User: The target is a MerR family transcriptional regulator from Listeria grayi.
Target sequence: MKEVVTKTGINAYTIRYYEKAGLLRISREENGIRNFSDEEVWQLQQLSYFRQAGVPIKDLKTMFNGEMAEADIIDILYNAKKKITAELEEIQATQKYLDHKIAWHVNKGPEVTAELCGRG
Starting antibody Fv, heavy and light variable domains, each numbered sequentially: VH: QVQLQQPGAELVRPGASVKLSCKASGYSFRFSSMNWFKQRPDQGLEWIGRINLYFGTAHYNQKFKDKAILTVDRSSSTAYMQLSSLTSEDSAVYYCTRKGFPFSLNYYLDYWGQGTSVTVSS VL: DVVMTQTPLSLPVSLGDQASISCRSSQTVSYREEYTYLHWYLQKPGQSPKLLIYKVSNRASGVPDRFSGSGSGTDFTLKISRVEAEDLGVYFCSQLLYFPYTFGGGTKLEIK

Predicted starting complex, target first:
Amino acid sequence: MKEVVTKTGINAYTIRYYEKAGLLRISREENGIRNFSDEEVWQLQQLSYFRQAGVPIKDLKTMFNGEMAEADIIDILYNAKKKITAELEEIQATQKYLDHKIAWHVNKGPEVTAELCGRG
Amino acid sequence: QVQLQQPGAELVRPGASVKLSCKASGYSFRFSSMNWFKQRPDQGLEWIGRINLYFGTAHYNQKFKDKAILTVDRSSSTAYMQLSSLTSEDSAVYYCTRKGFPFSLNYYLDYWGQGTSVTVSS
Amino acid sequence: DVVMTQTPLSLPVSLGDQASISCRSSQTVSYREEYTYLHWYLQKPGQSPKLLIYKVSNRASGVPDRFSGSGSGTDFTLKISRVEAEDLGVYFCSQLLYFPYTFGGGTKLEIK
Repeated sequence: MKEVVTKTGINAYTIRYYEKAGLLRISREENGIRNFSDEEVWQLQQLSYFRQAGVPIKDLKTMFNGEMAEADIIDILYNAKKKITAELEEIQATQKYLDHKIAWHVNKGPEVTAELCGRG
Repeated sequence: QVQLQQPGAELVRPGASVKLSCKASGYSFRFSSMNWFKQRPDQGLEWIGRINLYFGTAHYNQKFKDKAILTVDRSSSTAYMQLSSLTSEDSAVYYCTRKGFPFSLNYYLDYWGQGTSVTVSS
Repeated sequence: DVVMTQTPLSLPVSLGDQASISCRSSQTVSYREEYTYLHWYLQKPGQSPKLLIYKVSNRASGVPDRFSGSGSGTDFTLKISRVEAEDLGVYFCSQLLYFPYTFGGGTKLEIK
């Protein structure tokens, strides 16, 4: 467990959650300790990316268990990319707004800013 | 080297069942899917279904869902297809073939077994 | 089901000839016009199918450059610029985008 957390950057709680959700079937040694294959470590990293992109757990389960045709898998990936692209645009818009606010306060000075906001 | 080993022939009686094997070697078996095809003389290839080798879950062509059962033994790297209630219509060559897991770069069926010839005769 | 229709069913040739095999799908096998899951296989006598061309035009490892694939939408073509004896057999097109996976009926390339 500790070695996998160090290698992937995925905390142990998240790894246990993925196993409990049925996204991994990690074998146990006779002493009950998890035995992660290199393929399972790679799969953990892929799961982390998909989760960061907002793909629901149920869709990941269906993708990984082979119940989806390629068309359905690609549709999920495009929808996830569309969501991430929209989030990036919102972050960029917020960045531009902050640039405007900074320029406003730098150019107007405290007394002018206080006068405009003097109602609060 | 990737290899998919199938027995060459099976002779079976009408009404019986047969369990066909496909033993894989030369790659990481658990991170692919195994597909099964039926080929009768002068006919094309019919997809029977596929099995995820990691989870053991199968997806079937509706035509074969009452005919075939796909299973896997991960410890022996062997996929199985059981055909039931055999008739002369089931006499064919049956192939196993590999397709990568959903996140694999393999978008195609890259390795095929040599096929098992099933003959159903009374 | 996506129906894959090949023509001709039989293609007699002399060694050194060009050969052209057509495959038509009953619907597009491209997702969002970016990914085309149309593949070609060759089945030599007494052998299992082997991958020849993947994603319309990409030769599989070890496939000679006399083989080329082309097409878009629902119409696809496999060409052999100079037929050799080792090229004889049955050629299949396939789609692996939708369930059920489907293959064409085959085109037998044979000597005149």
Structures and binding effects alike are computed here; none has been measured. The first candidate carries heavy F55Y. In the parent sequence, heavy Phe55, in CDR-H2, packs against target Leu23, Arg25, Phe64 and Asn65. Is the F55Y variant a stronger or weaker binder than the parent sequence?

Advisor: Neither; it is predicted to be about on par, so the parent sequence stays. Heavy Tyr55 still packs on target Leu23, Phe64 and Asn65, and its side chain gains a hydrogen bond to the backbone of Leu23. Its own backbone also hydrogen-bonds to Arg25, though the packing there is gone. Probably the retained aromatic ring matters most, and the added hydroxyl brings no net advantage.

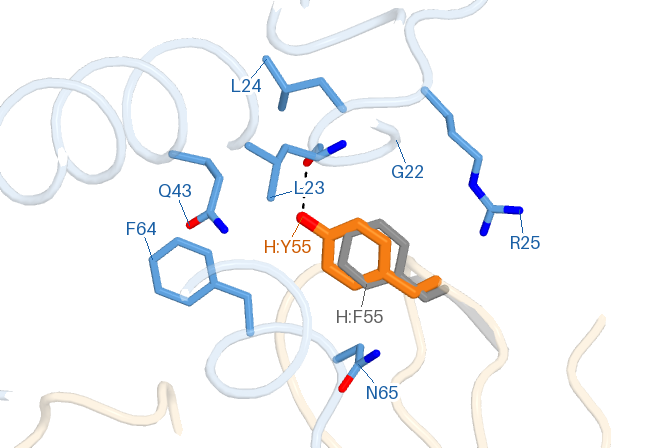
Heavy F55Y beside target Leu23, Arg25, Phe64 and Asn65, with the old side chain in gray, the new one in orange and the target's residues in blue. Each close-up shows one of several predicted models, with close polar atoms joined by dashes; the discussion ignores those that don't recur across predictions.

User: The next candidate has heavy F55D, at the same position with the same starting contacts. Choose one label for F55D: beneficial, detrimental or neutral.

Advisor: Detrimental, and by a large margin in the predictions. The parent sequence is kept. The model gives no trustworthy placement for heavy Asp55, so its new contacts can't be described. A likely reason is that a small, negatively charged side chain cannot replace a large hydrophobic one beside target Leu23 and Phe64.

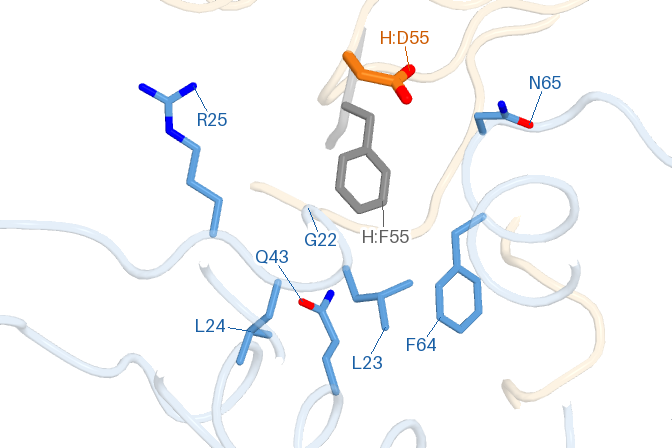
Heavy F55D beside target Leu23, Arg25, Phe64 and Asn65.

User: Now two mutations in CDR-L1, light R32Y + Y35G. Light Arg32 and light Tyr35 both pack on target Tyr78. Any binding benefit from the pair?

Advisor: Yes, a predicted benefit, and this candidate becomes the parent sequence. Light Tyr32 now packs on target Ile74, Asp75 and Tyr78 and hydrogen-bonds to Asp75, while light Gly35 has no steady contact. Elsewhere, light Tyr31 loses Tyr78 and light Tyr37 loses Glu70. The broader contact of Tyr32 plausibly helps, but the two mutations came together, so neither can claim the gain.

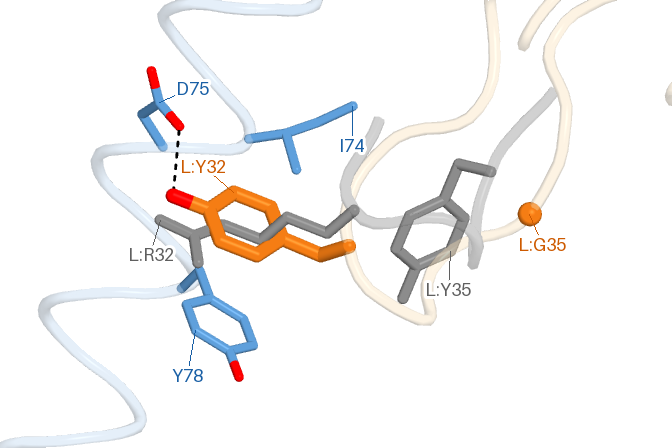
Light R32Y and Y35G beside target Ile74, Asp75 and Tyr78.

User: The next candidate moves to CDR-L3 with light Y98R + F99P. Light Tyr98 packs on target Ala71, and light Phe99 on Met68 and Ala69. With Y98R + F99P, is binding to the target tightened or loosened?

Advisor: Loosened, by the look of it, and severely in the predictions. The parent sequence stays. Neither new side chain is placed reliably, so there are no new contacts to report. Losing two aromatic side chains from a largely nonpolar patch may be the cause, though the shares of Arg98 and Pro99 can't be separated.

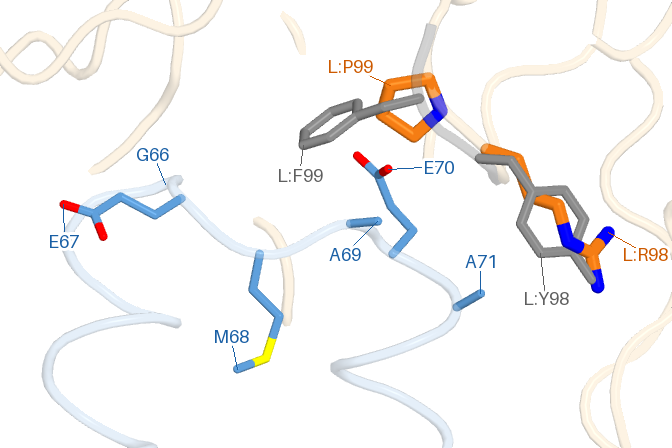
Light Y98R and F99P beside target Met68, Ala69, Glu70 and Ala71.

User: Next come three mutations: heavy F103L + light L97R + light Y98R. Heavy Phe103, in CDR-H3, packs on target Phe50, Met63, Phe64, Ile73 and Leu77. Light Leu97 packs on Glu70 and Ala71 and pairs with them backbone to backbone; light Tyr98 packs on Ala71. Would this be a gain or a loss for binding to the target?

Advisor: A loss, in the predictions, so the parent sequence is unchanged. Heavy Leu103 reaches only target Phe50. Light Arg97 keeps the backbone hydrogen bonds but not the side-chain packing, and light Arg98 still packs on Ala71. Reduced hydrophobic contact is the probable reason, but the trio doesn't show which mutation does the harm.

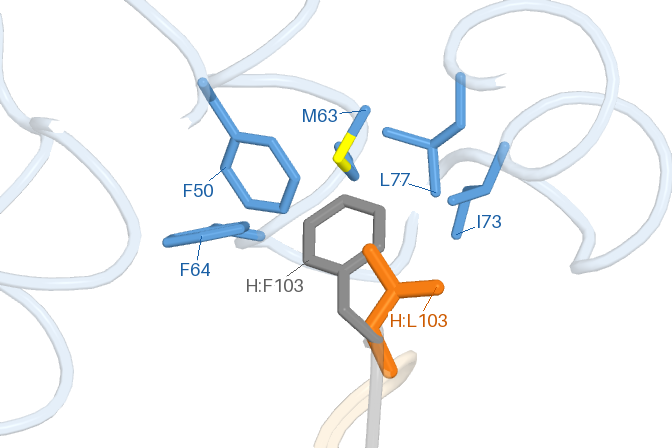
Heavy F103L beside target Phe50, Met63, Phe64, Ile73 and Leu77.

User: Then a single mutation in CDR-H2, heavy N52V. The side chain of heavy Asn52 hydrogen-bonds to the backbone of target Phe64 and packs on Asn65. Is the N52V variant a stronger or weaker binder than the parent sequence?

Advisor: Stronger, according to the predictions, and it becomes the parent sequence. Heavy Val52 still packs on target Asn65, but the hydrogen bond is gone, and heavy Arg50 no longer packs on Gly66. The contacts alone don't explain the improvement. One possibility is that a nonpolar side chain pays less to leave water here than Asn did.

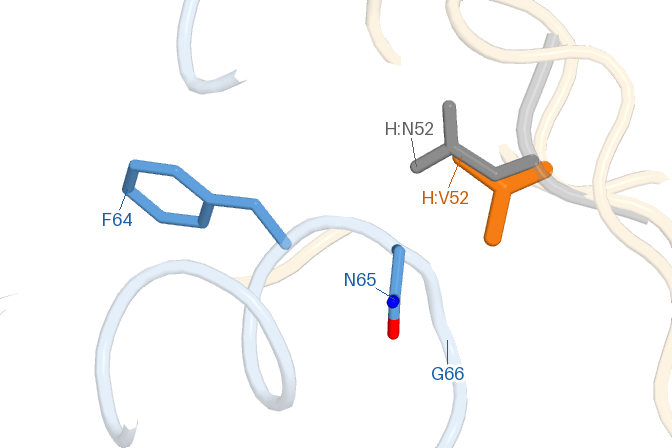
Heavy N52V beside target Phe64, Asn65 and Gly66.

User: The next candidate has light E33V, in CDR-L1. Light Glu33 makes only marginal contact with target Tyr78. Choose one label for E33V: beneficial, detrimental or neutral.

Advisor: Neutral, as predicted; the parent sequence stays. Light Val33 has no steady contact with the target. With so little contact to lose, a small effect is unsurprising, even though the mutation removes a negative charge.

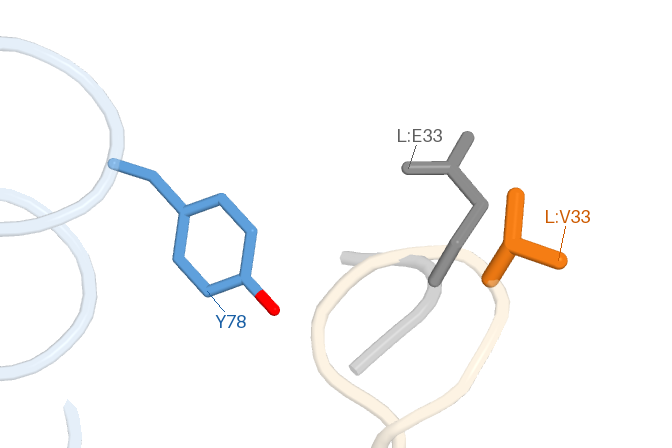
Light E33V beside target Tyr78.

User: Back to CDR-H2 with heavy F55V. In the current parent, heavy Phe55 packs on target Leu23, Arg25 and Phe64, and its backbone hydrogen-bonds to Arg25. Any binding benefit from F55V?

Advisor: None. It's a predicted liability, and the parent sequence is kept. Heavy Val55 packs only on target Arg25. Nearby, heavy Val52 loses Asn65 and heavy Tyr54 loses its hydrogen bond to Glu40, while heavy Phe103 gains contact with Trp42. Val is hydrophobic but probably too small to cover what the aromatic ring covered.

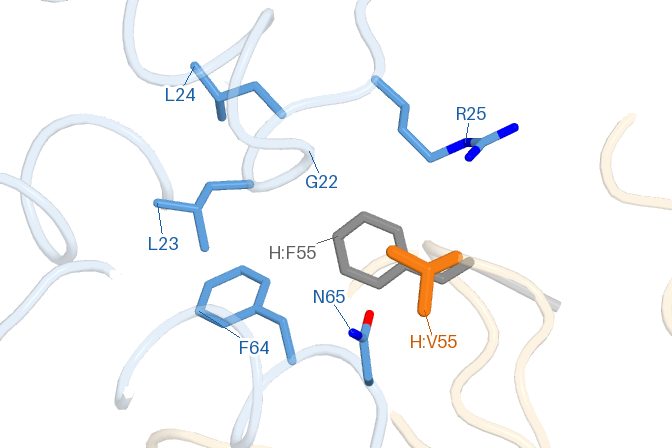
Heavy F55V beside target Leu23, Arg25, Phe64 and Asn65.

User: Next is heavy P102D, in CDR-H3. Heavy Pro102 packs on target Ile73. With P102D, is binding to the target tightened or loosened?

Advisor: Seemingly neither; the prediction is roughly level, and the parent sequence stays. Heavy Asp102 has no steady target contact, and heavy Phe103 loses Met63. Against that, heavy Arg30 gains packing on Glu39, heavy Arg50 on Gly66 and heavy Leu105 on Ile74. These small shifts may offset one another.

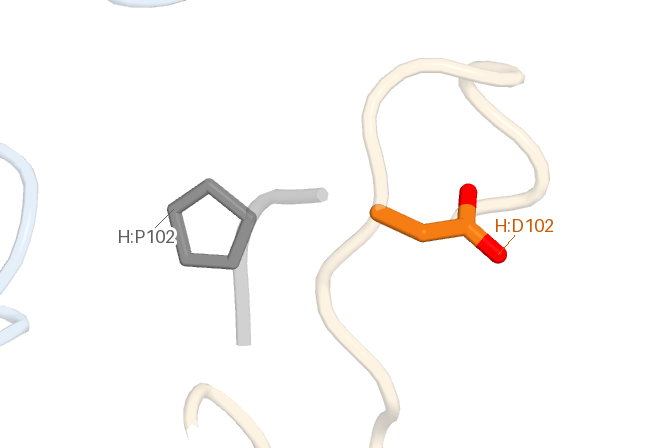
Heavy P102D, with the old binder laid onto the new pose and no target residue close enough to be drawn.

User: Another triple follows: heavy K99T + heavy F103L + light G35Y. Heavy Lys99 packs on target Glu70 and forms a salt bridge with it. Heavy Phe103 packs on Phe50, Met63, Phe64, Ile73 and Leu77, and light Gly35 touches nothing steadily. Would this be a gain or a loss for binding to the target?

Advisor: A gain, in the predictions, and this candidate becomes the parent sequence. Heavy Thr99 has no steady contact, so the salt bridge is lost. Heavy Leu103, however, keeps all five of Phe103's target contacts, and light Tyr35 packs on Ile74 and Tyr78. Light Tyr37 also regains Glu70. The added aromatic contact in CDR-L1 may help, but the three mutations can't be credited separately.

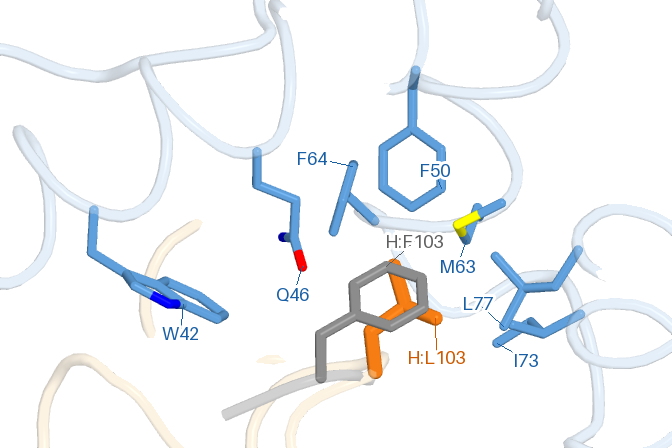
Heavy F103L beside target Phe50, Met63, Phe64, Ile73 and Leu77.

User: The next candidate has heavy F101E + heavy L103R + light Y32L. Heavy Phe101 packs on target Phe64, and heavy Leu103 on the five residues just listed. Light Tyr32 packs on Ile74 and Tyr78 and hydrogen-bonds to Asp75. Is this variant a stronger or weaker binder than the parent sequence?

Advisor: Weaker, and by a wide predicted margin; the parent sequence stays. Heavy Glu101 has no steady contact, heavy Arg103 packs only on target Trp42, and light Leu32 keeps only Tyr78. Putting charges where hydrophobic side chains met a greasy surface is the likely problem, though the share of each mutation is unknown.

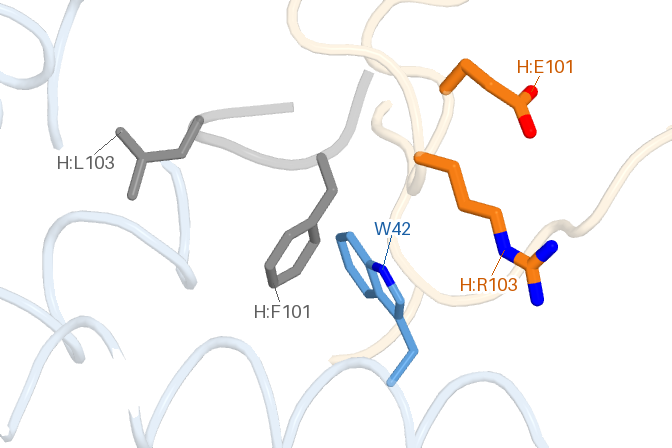
Heavy F101E and L103R near target Trp42, with the old binder laid onto the new pose.

User: Now heavy F31L alone, in CDR-H1. Heavy Phe31 packs on target Glu39. Choose one label for F31L: beneficial, detrimental or neutral.

Advisor: Detrimental, with a large predicted drop, so the parent sequence is kept. Heavy Leu31 still packs on target Glu39, and the one listed loss is heavy Leu103's contact with Leu77. Those contacts don't account for so large an effect. The missing aromatic ring may matter, but that is only a guess.

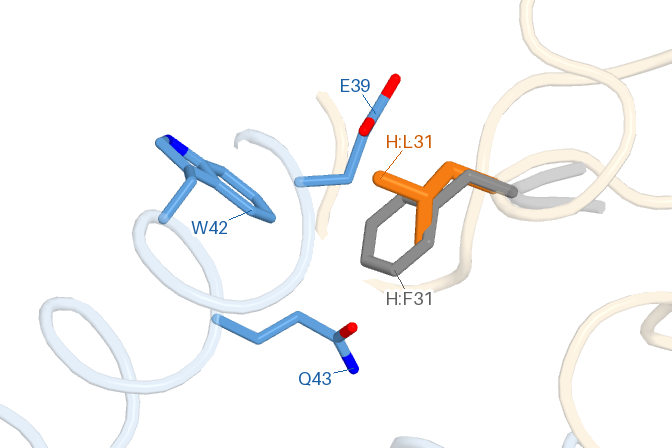
Heavy F31L beside target Glu39, Trp42 and Gln43.

User: The same position changes again in heavy F31N + light Y32V. Heavy Phe31 packs on target Glu39; light Tyr32 packs on Ile74 and Tyr78 and hydrogen-bonds to Asp75. Any binding benefit from the pair?

Advisor: None. It's a liability in the predictions, and the parent sequence stays. Heavy Asn31 packs on target Glu39 and adds a hydrogen bond to it, but heavy Ser28 loses its own bond to Glu39. Light Val32 keeps only Tyr78. The loss of two aromatic side chains may outweigh the new bond, with the blame unassigned between them.

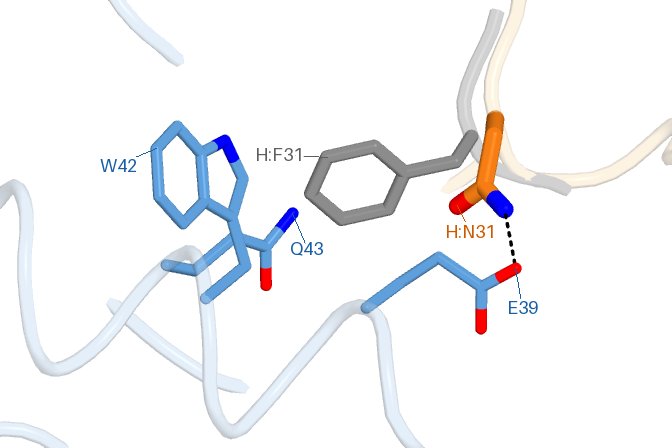
Heavy F31N beside target Glu39, Trp42 and Gln43.

User: Next, heavy Y54F + light L97A. Heavy Tyr54, in CDR-H2, packs on target Leu24, Arg25 and Glu40. Its side chain hydrogen-bonds to Glu40 and to the backbone of Arg25, and its own backbone bonds to Arg25 too. Light Leu97 packs on Glu70 and Ala71 and pairs with their backbones. Is binding to the target tightened or loosened?

Advisor: Loosened, by the look of it, and heavily in the predictions. The parent sequence stays. Heavy Phe54 packs on target Leu24 and Arg25 with no hydrogen bonds, and light Ala97 keeps only the backbone pairing. Phe lacks Tyr's hydroxyl, which fits the lost side-chain bonds, but the smaller residue at light 97 may contribute as well.

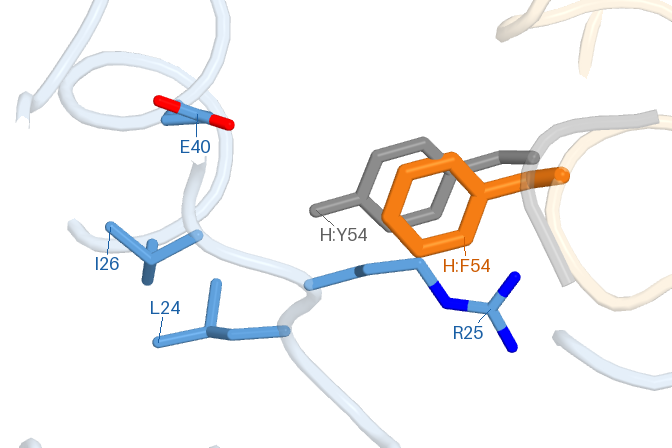
Heavy Y54F beside target Leu24, Arg25 and Glu40.

User: What about heavy Y54W on its own, starting from those same Tyr54 contacts? Would Y54W be a gain or a loss for binding to the target?

Advisor: A loss, and a large one as predicted, so the parent sequence is unchanged. Heavy Trp54 packs on target Arg25, Glu40 and Gln43, but Leu24 and all of Tyr54's hydrogen bonds are gone. Heavy Arg30 also loses its salt bridge with Glu40. A bigger aromatic ring evidently doesn't compensate in the model, perhaps because those polar contacts matter.

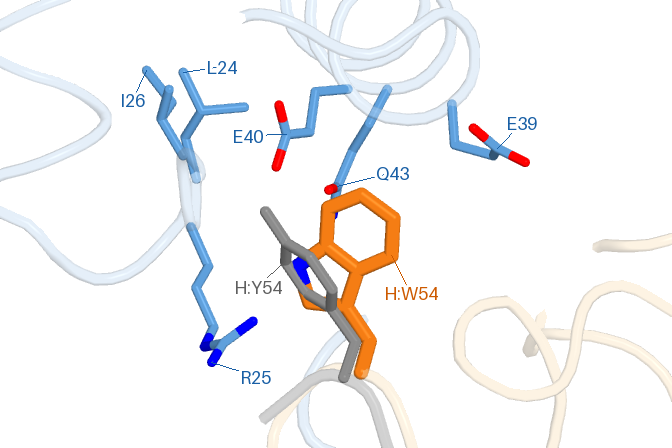
Heavy Y54W beside target Leu24, Arg25, Glu40 and Gln43.

User: The next candidate combines heavy Y54F + heavy T57S + light Y37W. Heavy Tyr54 has the contacts already given. Heavy Thr57 packs on target Asn65 and hydrogen-bonds to its backbone, and light Tyr37 packs on Glu70 and Ile74. Is this variant a stronger or weaker binder than the parent sequence?

Advisor: Weaker, again by a large predicted margin, and the parent sequence stays. Heavy Phe54 keeps a backbone hydrogen bond to target Arg25 and packs on Arg25 and Gln43, but its side-chain bonds are lost. Heavy Ser57 keeps both of Thr57's contacts, while light Trp37 keeps only Ile74. The missing Tyr54 hydroxyl is a plausible cause, not an isolated one.

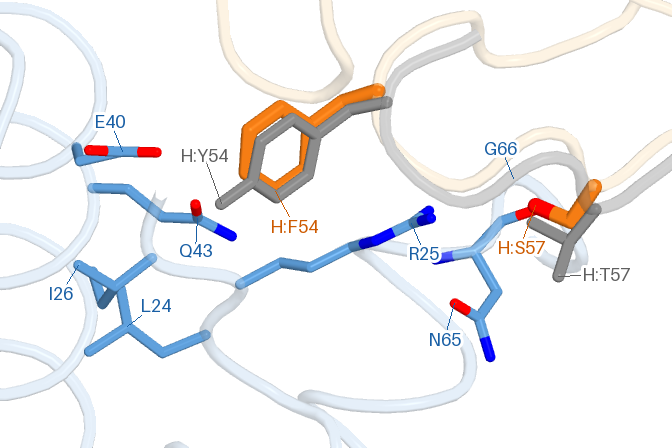
Heavy Y54F and T57S beside target Leu24, Arg25, Glu40, Gln43 and Asn65.

User: Which design is the overall best, and how does it differ from the start?

Advisor: It is the candidate that brought in heavy K99T + heavy F103L + light G35Y. Against the start it carries heavy N52V, K99T and F103L and light R32Y; light 35 is Tyr again, as at the outset. It is predicted to bind far better than the start, with moderate confidence in the modelled interface.
Best design: VH: QVQLQQPGAELVRPGASVKLSCKASGYSFRFSSMNWFKQRPDQGLEWIGRIVLYFGTAHYNQKFKDKAILTVDRSSSTAYMQLSSLTSEDSAVYYCTRTGFPLSLNYYLDYWGQGTSVTVSS VL: DVVMTQTPLSLPVSLGDQASISCRSSQTVSYYEEYTYLHWYLQKPGQSPKLLIYKVSNRASGVPDRFSGSGSGTDFTLKISRVEAEDLGVYFCSQLLYFPYTFGGGTKLEIK

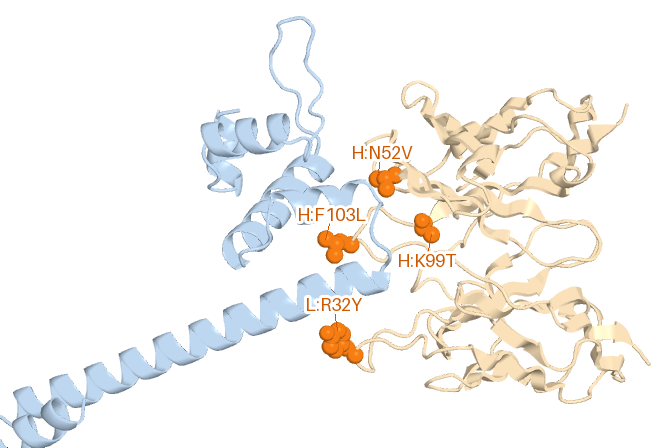
The whole complex, with the target in pale blue, the binder in pale orange and the side chains that differ from the start as orange spheres.

User: What does this target want from a binder?

Advisor: The predictions favor aromatic and hydrophobic side chains over the target's nonpolar surface, with a few well-placed polar groups at its edge. Heavy 55 needs a large aromatic: Phe and Tyr are level, Val is worse and Asp far worse. Heavy 103 suits Phe or Leu against target Phe50, Met63, Phe64, Ile73 and Leu77; Arg there appears only in a heavily losing combination.

Heavy 54 is best left as Tyr, which combines packing with hydrogen bonds to target Arg25 and Glu40. Trp alone is far worse, and Phe fails in both combinations tried. Heavy 31 favors Phe, for reasons the contacts leave unclear, and heavy 52 favors Val over Asn.

On the light chain, Tyr32 reaches target Ile74, Asp75 and Tyr78. Leu and Val there appear only in losing combinations. Light 97 to 99 seem to want their original hydrophobic and aromatic residues, though no mutation there was tested alone. Light 33 and heavy 102 look tolerant, and the heavy Lys99 salt bridge can be given up, at least alongside the other changes made with it.

So avoid charge at heavy 55, and probably at heavy 103, avoid shrinking heavy 55, and don't trade away Tyr54's hydrogen bonds for a larger ring.